Single-residue edits to a two-helix contact surface on a lipocalin-like fungal protein

The target is a lipocalin-like domain-containing protein from Sordariomycetidae, a group of fungi; the sequence shown may be one domain of a longer protein. The binder is a 63-residue minibinder. All structures here are modelled, and every gain, loss or lack of change in binding is a computed estimate, not a measurement.

Target sequence: MVNITGIWNLVSFNIYVNGTSVRQPNGPNPLGKAVIMPQYISFHITTPESAVPLPNETRWRNGADHDIAEIARPFVSYCGRWTAAYLGEQLQLTTAIDVSLDPSWKQRPQRRNVSFVEENGRTYMLLMPVSSLAPTNPGEVSVLKWEKEIS
Starting binder sequence: SSDEGLSDEDIEWPIAVLEEIVEEAKARGISNERIAKDLEFQLSQVSNKRLISAIKAMLKEVQ

Computed backbone of the complex, before any changes:
């Protein structure tokens, strides 16, 4: 099994229909960090547009409800313990959520199909949520592409 | 030691996940031979005696 542990940087987040990207929930340049330890996993994803500080050094918790929503709505953040196991030839990553921005994720384990790609000496991990991170229609497949940090 | 500071939940939860995956594999028509290979891989990844015993029991059920 390719070593899933490490620090990963988000390259893209696309929703596909029949191999064609139809939406980018976090835009063309998403921001994301994944820290995967042998016993624990932590994910943080947002957009550059939402990562802009409020004016006059206003802390985001002191912002107007509209400003708070614009910062929080694109943000995906969760952590928990994980295990990886094959379902046939498909590696699946299962996470038991300890903390998540979306509280509904604690109601059941979160599963992602996992694939690895090597290109030009760089290792990429493709995560495909079994249930979508964003609202989707039938036939849509979400793919998050992560690049492993060189150590 | 098989008891490397793991709680009961640290052992029971991965087993429960594996049981769900085996059930899904059967529902999809994946062969018992393939399921056993997947479980043998998982067995190679663990050192805790309770996890080893549980995975071996699952292997017996598909062989």
């Amino acid at each position: 099994m390719v070593n899933i542990t490490g620090i990963w940087n988000l390259v893209s987040f696309n929703i596909y229909v029949n191999g064609t990207s139809v939406r980018q929930p976090n835009g063309p340049n998403p921001l994301g960090k994944a820290v995967i330890m042998p016993q624990y996993i932590s994910f943080h994803i947002t957009t550059p547009e939402s990562a802009v500080p409020l004016p006059n050094e206003t802390r985001w918790r002191n912002g107007a409800d509209h400003d708070i929503a614009e910062i929080a709505r694109p943000f995906v953040s969760y952590c928990g313990r994980w295990t990886a196991a094959y379902l046939g030839e498909q590696l699946q990553l299962t996470t038991a959520i300890d903390v998540s921005l979306d509280p509904s994720w604690k109601q059941r384990p979160q599963r992602r199909n996992v694939s690895f790609v090597e290109e030009n000496g760089r290792t990429y991990m493709l995560l495909m949520p079994v249930s979508s991170l964003a609202p989707t229609n039938p036939g849509e497949v979400s793919v998050l592409k992560w690049e492993k940090e060189i150590s | 030691s098989s008891d490397e500071g793991l709680s009961d939940e640290d052992i029971e939860w991965p087993i429960a996940v594996l049981e769900e995956i085996v059930e899904e594999a059967k529902a999809r028509g994946i062969s018992n031979e393939r399921i056993a290979k997947d479980l043998e891989f998982q067995l190679s990844q663990v050192s805790n005696k309770r996890l080893i015993s549980a995975i071996k029991a699952m292997l017996k059920e598909v062989q």

The site on the target is built mainly from strand residues, Arg81 to Leu87 together with Leu91, Gln92, Thr94 to Ala96 and Arg111. Loop residues Met1, Pro38, Gln39, Gly88, Glu89 and Pro109 complete it. It mixes small and polar side chains (Thr83, Ala84, Ala85, Thr94, Thr95) with larger greasy ones (Trp82, Tyr86, Leu87, Leu91) and two positive charges, Arg81 and Arg111. In the starting model, the binder's helix 1 places Glu9 and Asp10 at Arg81, Trp13 across Arg81 to Thr83 and Thr94 to Ala96, Val17 at Thr83 and Thr94, Glu20 at Arg111, and Ile21 and Glu24 at Leu87. Ile30, in a loop, also touches Leu87. Helix 2 contributes Arg34, Asp38, Phe41 and Gln42, which meet the stretch from Ala84 to Gly88 and Met1. Each design below changes the template, meaning the best design so far.

Asp38→Asn makes binding much stronger, according to the prediction, and becomes the new template. Asp38 sits on helix 2, where it touches the target's Tyr86 and Gly88 and hydrogen-bonds to the backbone of Gly88. Asn38 keeps that hydrogen bond and the Tyr86 contact, while the binder's Ile30 now reaches Gly88. A likely reason is charge: Asn is close to Asp in size but neutral, and the target's acidic Glu89 is next to Gly88 in sequence. The contacts alone do not account for so large a gain.

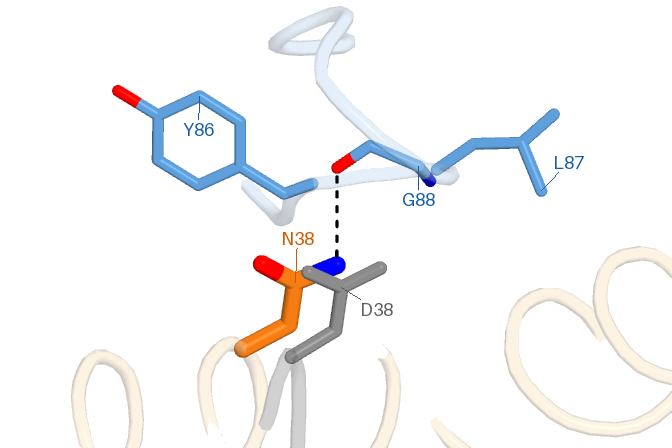
Close-up of Asp38→Asn, with the old side chain in gray, the new one in orange and target residues Tyr86, Leu87 and Gly88 in blue. Each close-up shows one of several predicted models, with close polar atoms joined by dashes; the text follows the consensus of the predictions, so the two can differ.

Here's the takeaway for Phe41→Trp: binding is predicted to improve, and the edit is carried forward. Phe41, also on helix 2, rests against the target's Met1 and Tyr86. Trp41 holds both contacts and adds Leu91. The probable benefit is size, since the larger aromatic side chain covers more greasy surface.

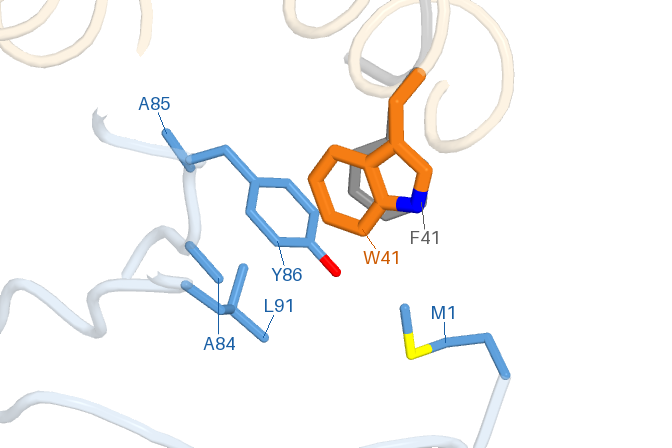
Close-up of Phe41→Trp, with target residues Met1, Ala84, Ala85, Tyr86 and Leu91.

Quick pass on Glu24→Pro: it seems to hurt binding badly in the model, and the template stays as it is. Glu24 lies on helix 1 and touches the target's Leu87. With Pro24, the modelling no longer settles on a dependable placement for the binder, so no new contacts can be read. Proline is a poor fit inside a helix, and disruption of helix 1 is the likely cause.

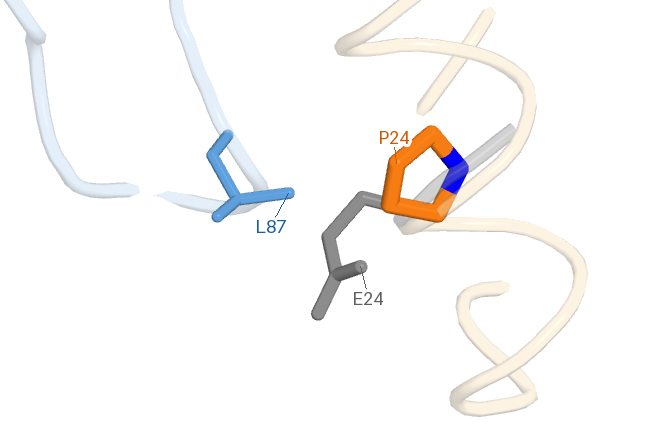
Close-up of Glu24→Pro, with the variant laid onto the earlier design's pose and target residue Leu87 shown.

Glu24→His makes binding weaker, by the computed estimate, and is not kept. This edit tests the same helix 1 position with a side chain that a helix tolerates. Glu24 lies against the target's Leu87, whereas His24 makes only marginal contact with it. The loss of that contact may explain the result, which is a smaller setback than the one predicted for proline.

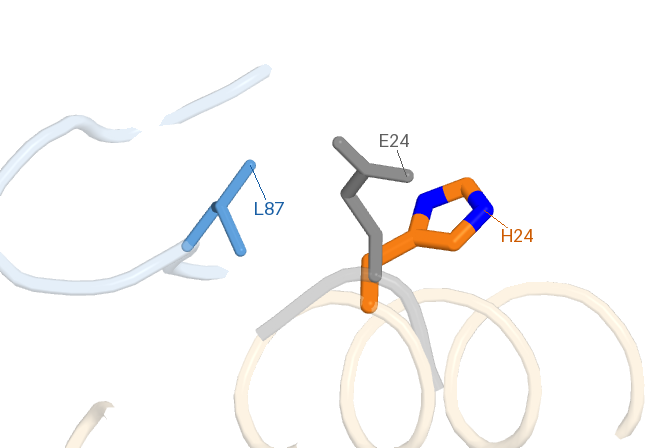
Close-up of Glu24→His, with target residue Leu87.

Here's the takeaway for Pro14→Lys: binding is expected to improve, and Lys14 joins the template. Pro14, on helix 1, has only a slight contact with the target's Thr83. Lys14 instead hydrogen-bonds to Gln39 and to the backbone of Trp82. Nearby, the binder's Asp10 now also lies against Arg81, while Glu9 gives up its packing there but keeps its salt bridge. The new polar contacts are the likely source of the gain, as a long, charged side chain can reach partners that proline cannot.

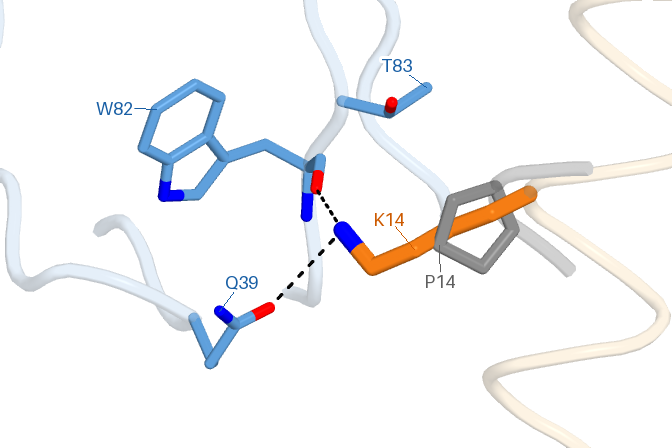
Close-up of Pro14→Lys, with target residues Gln39, Trp82 and Thr83.

Quick pass on Ile30→Val: it seems binding-neutral in the prediction, so the template does not change. Ile30 sits in a loop and touches the target's Leu87 and Gly88. Val30 keeps Gly88 but loses Leu87, as might be expected of a slightly smaller side chain. Since binding is predicted to hold, the Leu87 contact from this position appears to add little.

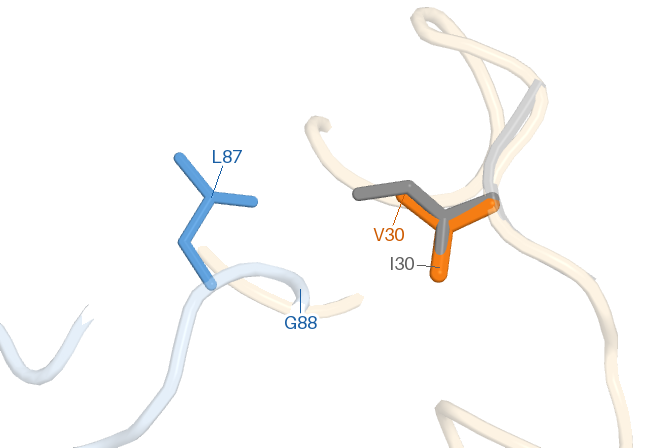
Close-up of Ile30→Val, with target residues Leu87 and Gly88.

Ile21→Glu makes binding much weaker in the model and is set aside. Ile21 is a greasy helix 1 residue lying against the target's Leu87. Glu21 leaves Leu87, touches Ala85 and Tyr86, and hydrogen-bonds to the backbone of Tyr86, but the whole pose shifts. Trp13 loses Thr94 and Thr95, and Asp10 no longer lies against Arg81. Leu6, Lys14 and Arg28 pick up new contacts with Pro38 and Leu87, without rescuing the prediction. A charged side chain is probably ill-suited to a place that held a greasy contact.

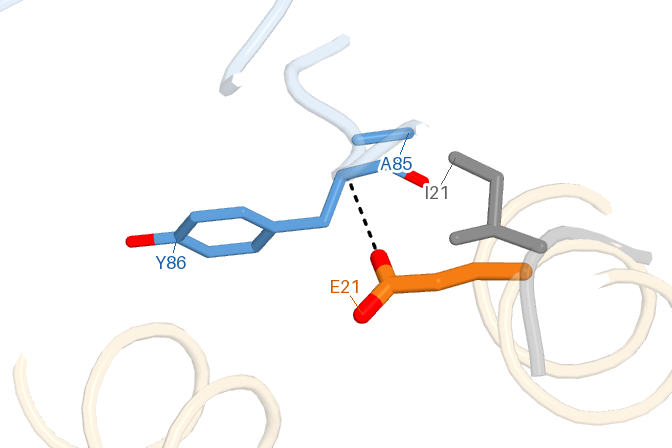
Close-up of Ile21→Glu, with the old binder laid onto the new pose and target residues Ala85 and Tyr86 shown.

Here's the takeaway for Glu9→Asp: binding is predicted to hold steady, and the template keeps Glu9. Glu9, near the start of helix 1, forms a salt bridge with the target's Arg81. Asp9 carries the same charge on a shorter side chain and has only a faint contact with Arg81. The binder's Asp10 also loses its packing on Arg81, and Trp13 loses Thr95. That these losses cost nothing in the estimate suggests that the Glu9 salt bridge is not essential.

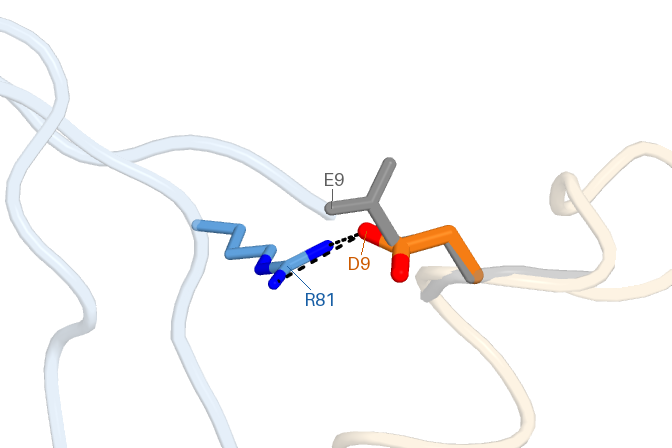
Close-up of Glu9→Asp, with target residue Arg81.

Quick pass on Trp13→Phe: it seems binding-neutral by the computed estimate, and Trp13 remains. Trp13 has the broadest reach on helix 1, touching the target's Arg81, Trp82, Thr83, Thr94, Thr95 and Ala96. Phe13 keeps Trp82, Thr83, Thr94 and Ala96 but gives up Arg81 and Thr95. A smaller aromatic ring apparently preserves enough of the contact for the prediction to hold.

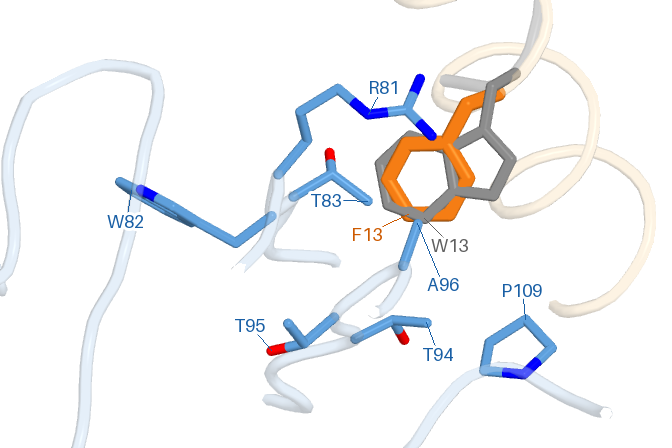
Close-up of Trp13→Phe, with target residues Arg81, Trp82, Thr83, Thr94, Thr95, Ala96 and Pro109.

Gln42→Phe makes binding no different, as far as the prediction shows, and is not carried forward. Gln42, on helix 2, hydrogen-bonds to the backbone of the target's Ala84 and touches Ala85. Phe42 cannot make that side-chain hydrogen bond, but it lies against both alanines. The added greasy contact may offset the lost polar one.

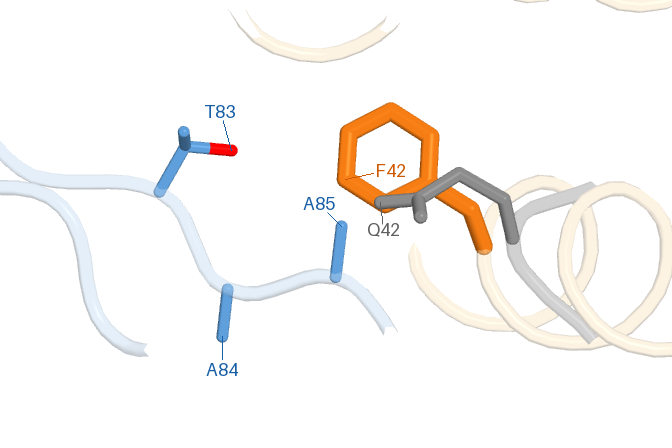
Close-up of Gln42→Phe, with target residues Thr83, Ala84 and Ala85.

Here's the takeaway for Val17→Met: binding is predicted to deteriorate, and the template keeps Val17. Val17, on helix 1, touches the target's Thr83 and Thr94. Met17 keeps both and adds Pro109, while the binder's Glu24 gains a salt bridge with Arg111. Against this, Lys14 loses its hydrogen bond to Gln39 and Asp10 its packing on Arg81. The longer side chain may disturb these neighbours, so more contact at position 17 itself does not translate into a better estimate.

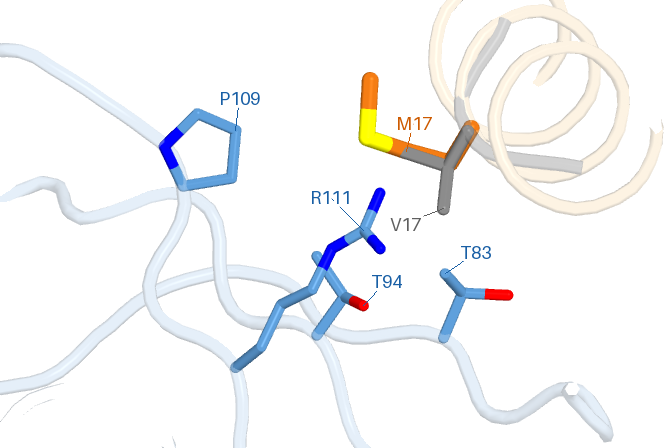
Close-up of Val17→Met, with target residues Thr83, Thr94, Pro109 and Arg111.

Quick pass on Trp13→Asn: it seems to hurt binding in the model, and the template stands. Where Trp13 covers six target residues, Asn13 has only slight contact with Arg81, Thr83 and Ala96. Lys14 also loses its hydrogen bond to Gln39. Glu24 gains a salt bridge with Arg111 and Arg28 a contact with Leu87, but these do not make up the difference. The likely problem is that a small polar side chain cannot fill the space of a large aromatic one.

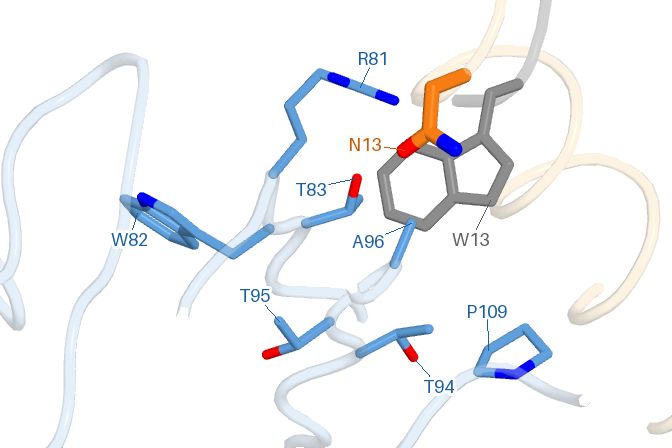
Close-up of Trp13→Asn, with target residues Arg81, Trp82, Thr83, Thr94, Thr95, Ala96 and Pro109.

Glu9→Asn makes binding no different, by the computed estimate, and the template is unchanged. The edit removes the negative charge at position 9, and with it the salt bridge to the target's Arg81, leaving only a weak contact. As with Asp at this position, the prediction does not suffer. Asp10 still offers a negative charge to Arg81, which may be why Glu9 can be replaced.

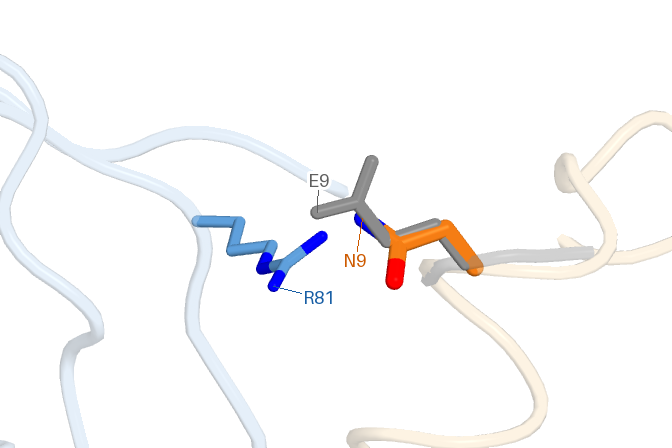
Close-up of Glu9→Asn, with target residue Arg81.

Here's the takeaway for Trp13→Asp: binding is expected to deteriorate, and Trp13 stays. Asp13 keeps no lasting contact with the target, so all six of Trp13's partners are lost at this position. On helix 2, Trp41 also loses Leu91 and Gln42 loses Ala85. New polar contacts appear, from Lys14 to Thr83 and from Glu24 to Arg111, and Arg28 touches Leu87, yet the estimate still falls. Losing the broad aromatic contact is the simplest explanation, and it fits the Phe and Asn results too.

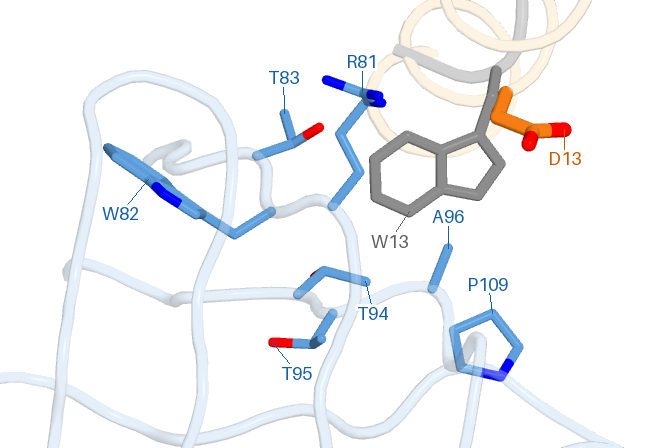
Close-up of Trp13→Asp, with target residues Arg81, Trp82, Thr83, Thr94, Thr95, Ala96 and Pro109.

Quick pass on Arg34→Thr: it seems binding-neutral in the prediction, and the template keeps Arg34. In the template, Arg34 on helix 2 touches the target's Gly88 and forms a salt bridge with Glu89. Thr34 is shorter and uncharged; it retains Gly88 and loses the salt bridge. That bridge therefore seems to contribute little to the estimate.

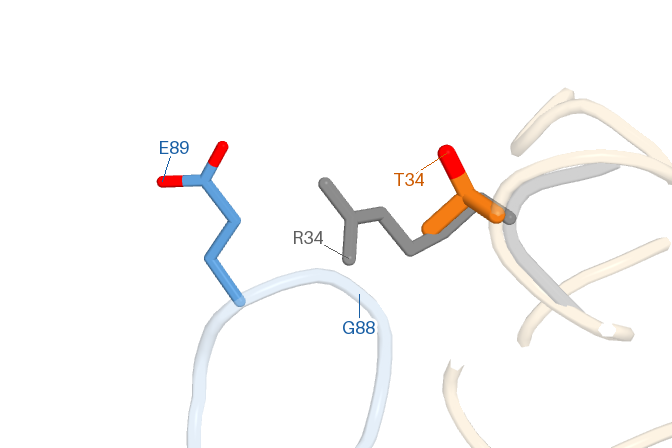
Close-up of Arg34→Thr, with target residues Gly88 and Glu89.

Gln42→Tyr makes binding no different in the model and is not adopted. Tyr42 gives up the hydrogen bond to the backbone of the target's Ala84, but gains one to Thr83 and lies against both Ala84 and Ala85. Tyr combines an aromatic ring with a polar group, so it can plausibly replace one kind of contact with another. Like Phe, it matches Gln here without surpassing it.

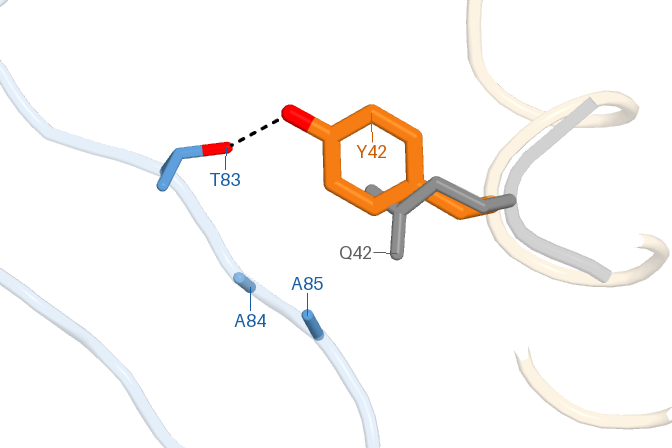
Close-up of Gln42→Tyr, with target residues Thr83, Ala84 and Ala85.

Here's the takeaway for Arg34→Ile: binding is predicted to hold steady, and Arg34 remains. Ile34 keeps the contact with the target's Gly88 and, being uncharged, loses the salt bridge with Glu89. The result matches that of Thr34, although one replacement is greasy and the other polar. The position looks tolerant of quite different side chains.

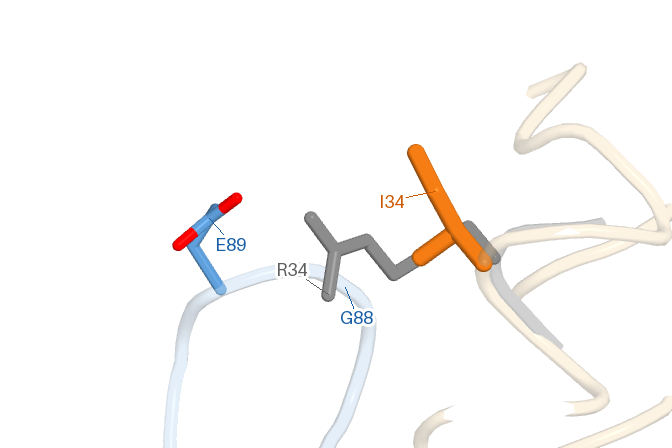
Close-up of Arg34→Ile, with target residues Gly88 and Glu89.

Quick pass on Ser2→Asn: it seems binding-neutral by the computed estimate, with no change to the template. Ser2 lies in the loop before helix 1, where it touches the target's Pro38 and hydrogen-bonds to Gln39. Asn2 keeps Pro38 but not the hydrogen bond. Both side chains are polar, and the lost bond appears to matter little.

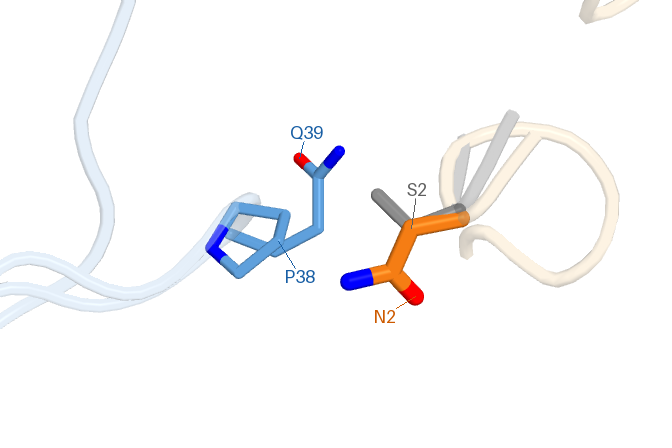
Close-up of Ser2→Asn, with target residues Pro38 and Gln39.

Leu6→Tyr makes binding weaker, according to the prediction, and is not kept. Leu6, in the same loop, rests against the target's Gln39, and Tyr6 does so too. What changes is next door: Lys14 loses its hydrogen bond to Gln39. The bulkier Tyr may interfere with that interaction, though the contacts offer no firmer explanation.

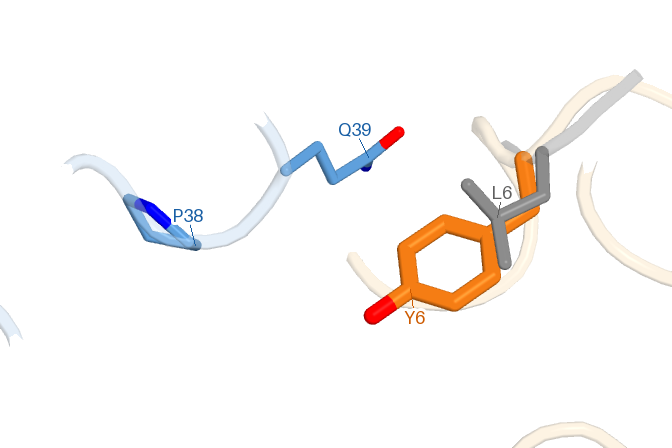
Close-up of Leu6→Tyr, with target residues Pro38 and Gln39.

The best design overall carries three edits, Asp38→Asn plus Phe41→Trp plus Pro14→Lys, and its binding is predicted to be far stronger than that of the starting design. The interface is modelled with confidence, but whether the protein binds in reality remains unknown.

Final binder sequence: SSDEGLSDEDIEWKIAVLEEIVEEAKARGISNERIAKNLEWQLSQVSNKRLISAIKAMLKEVQ

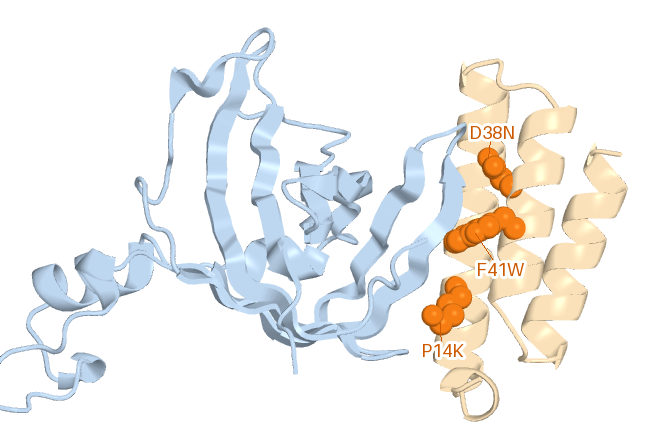
The whole final complex, with the target in pale blue, the binder in pale orange and the side chains that differ from the start as orange spheres.

Taken together, the predictions favor a binder that meets the target's strand surface with a broad aromatic residue on each helix. At position 13, facing Trp82, Thr83, Thr94 and Ala96, Trp and Phe perform alike, while Asn and Asp are worse. At position 41, Trp is favored over Phe beside Tyr86 and Leu91. Position 21 calls for a greasy side chain against Leu87, since Glu there is strongly disfavored. Position 17 suits the compact Val better than the longer Met, even though Met touches more of the target.

Polar groups help most where they have a definite partner. Asn38, bonded to the backbone of Gly88, is strongly favored over Asp, and Lys14, bonded to Gln39 and the backbone of Trp82, over Pro. The bond from Lys14 to Gln39 is absent in three of the weaker designs, those with Met17, Asn13 and Tyr6. It may be worth protecting, although other contacts change in two of those designs and Asp13 is weaker without losing it. Glu24 is also best left alone: His is worse, and Pro, in the middle of a helix, is far worse.

Other positions leave room for choice. The salt bridges from Glu9 to Arg81 and from Arg34 to Glu89 can each be lost without a predicted penalty, as can Ser2's hydrogen bond to Gln39. Position 42 accepts Gln, Phe or Tyr, and position 30 accepts Ile or Val. For this target, the predictions favor keeping the aromatic and greasy core intact, placing polar side chains where they meet a specific partner, and avoiding charge at the greasy positions and proline within the helix at position 24.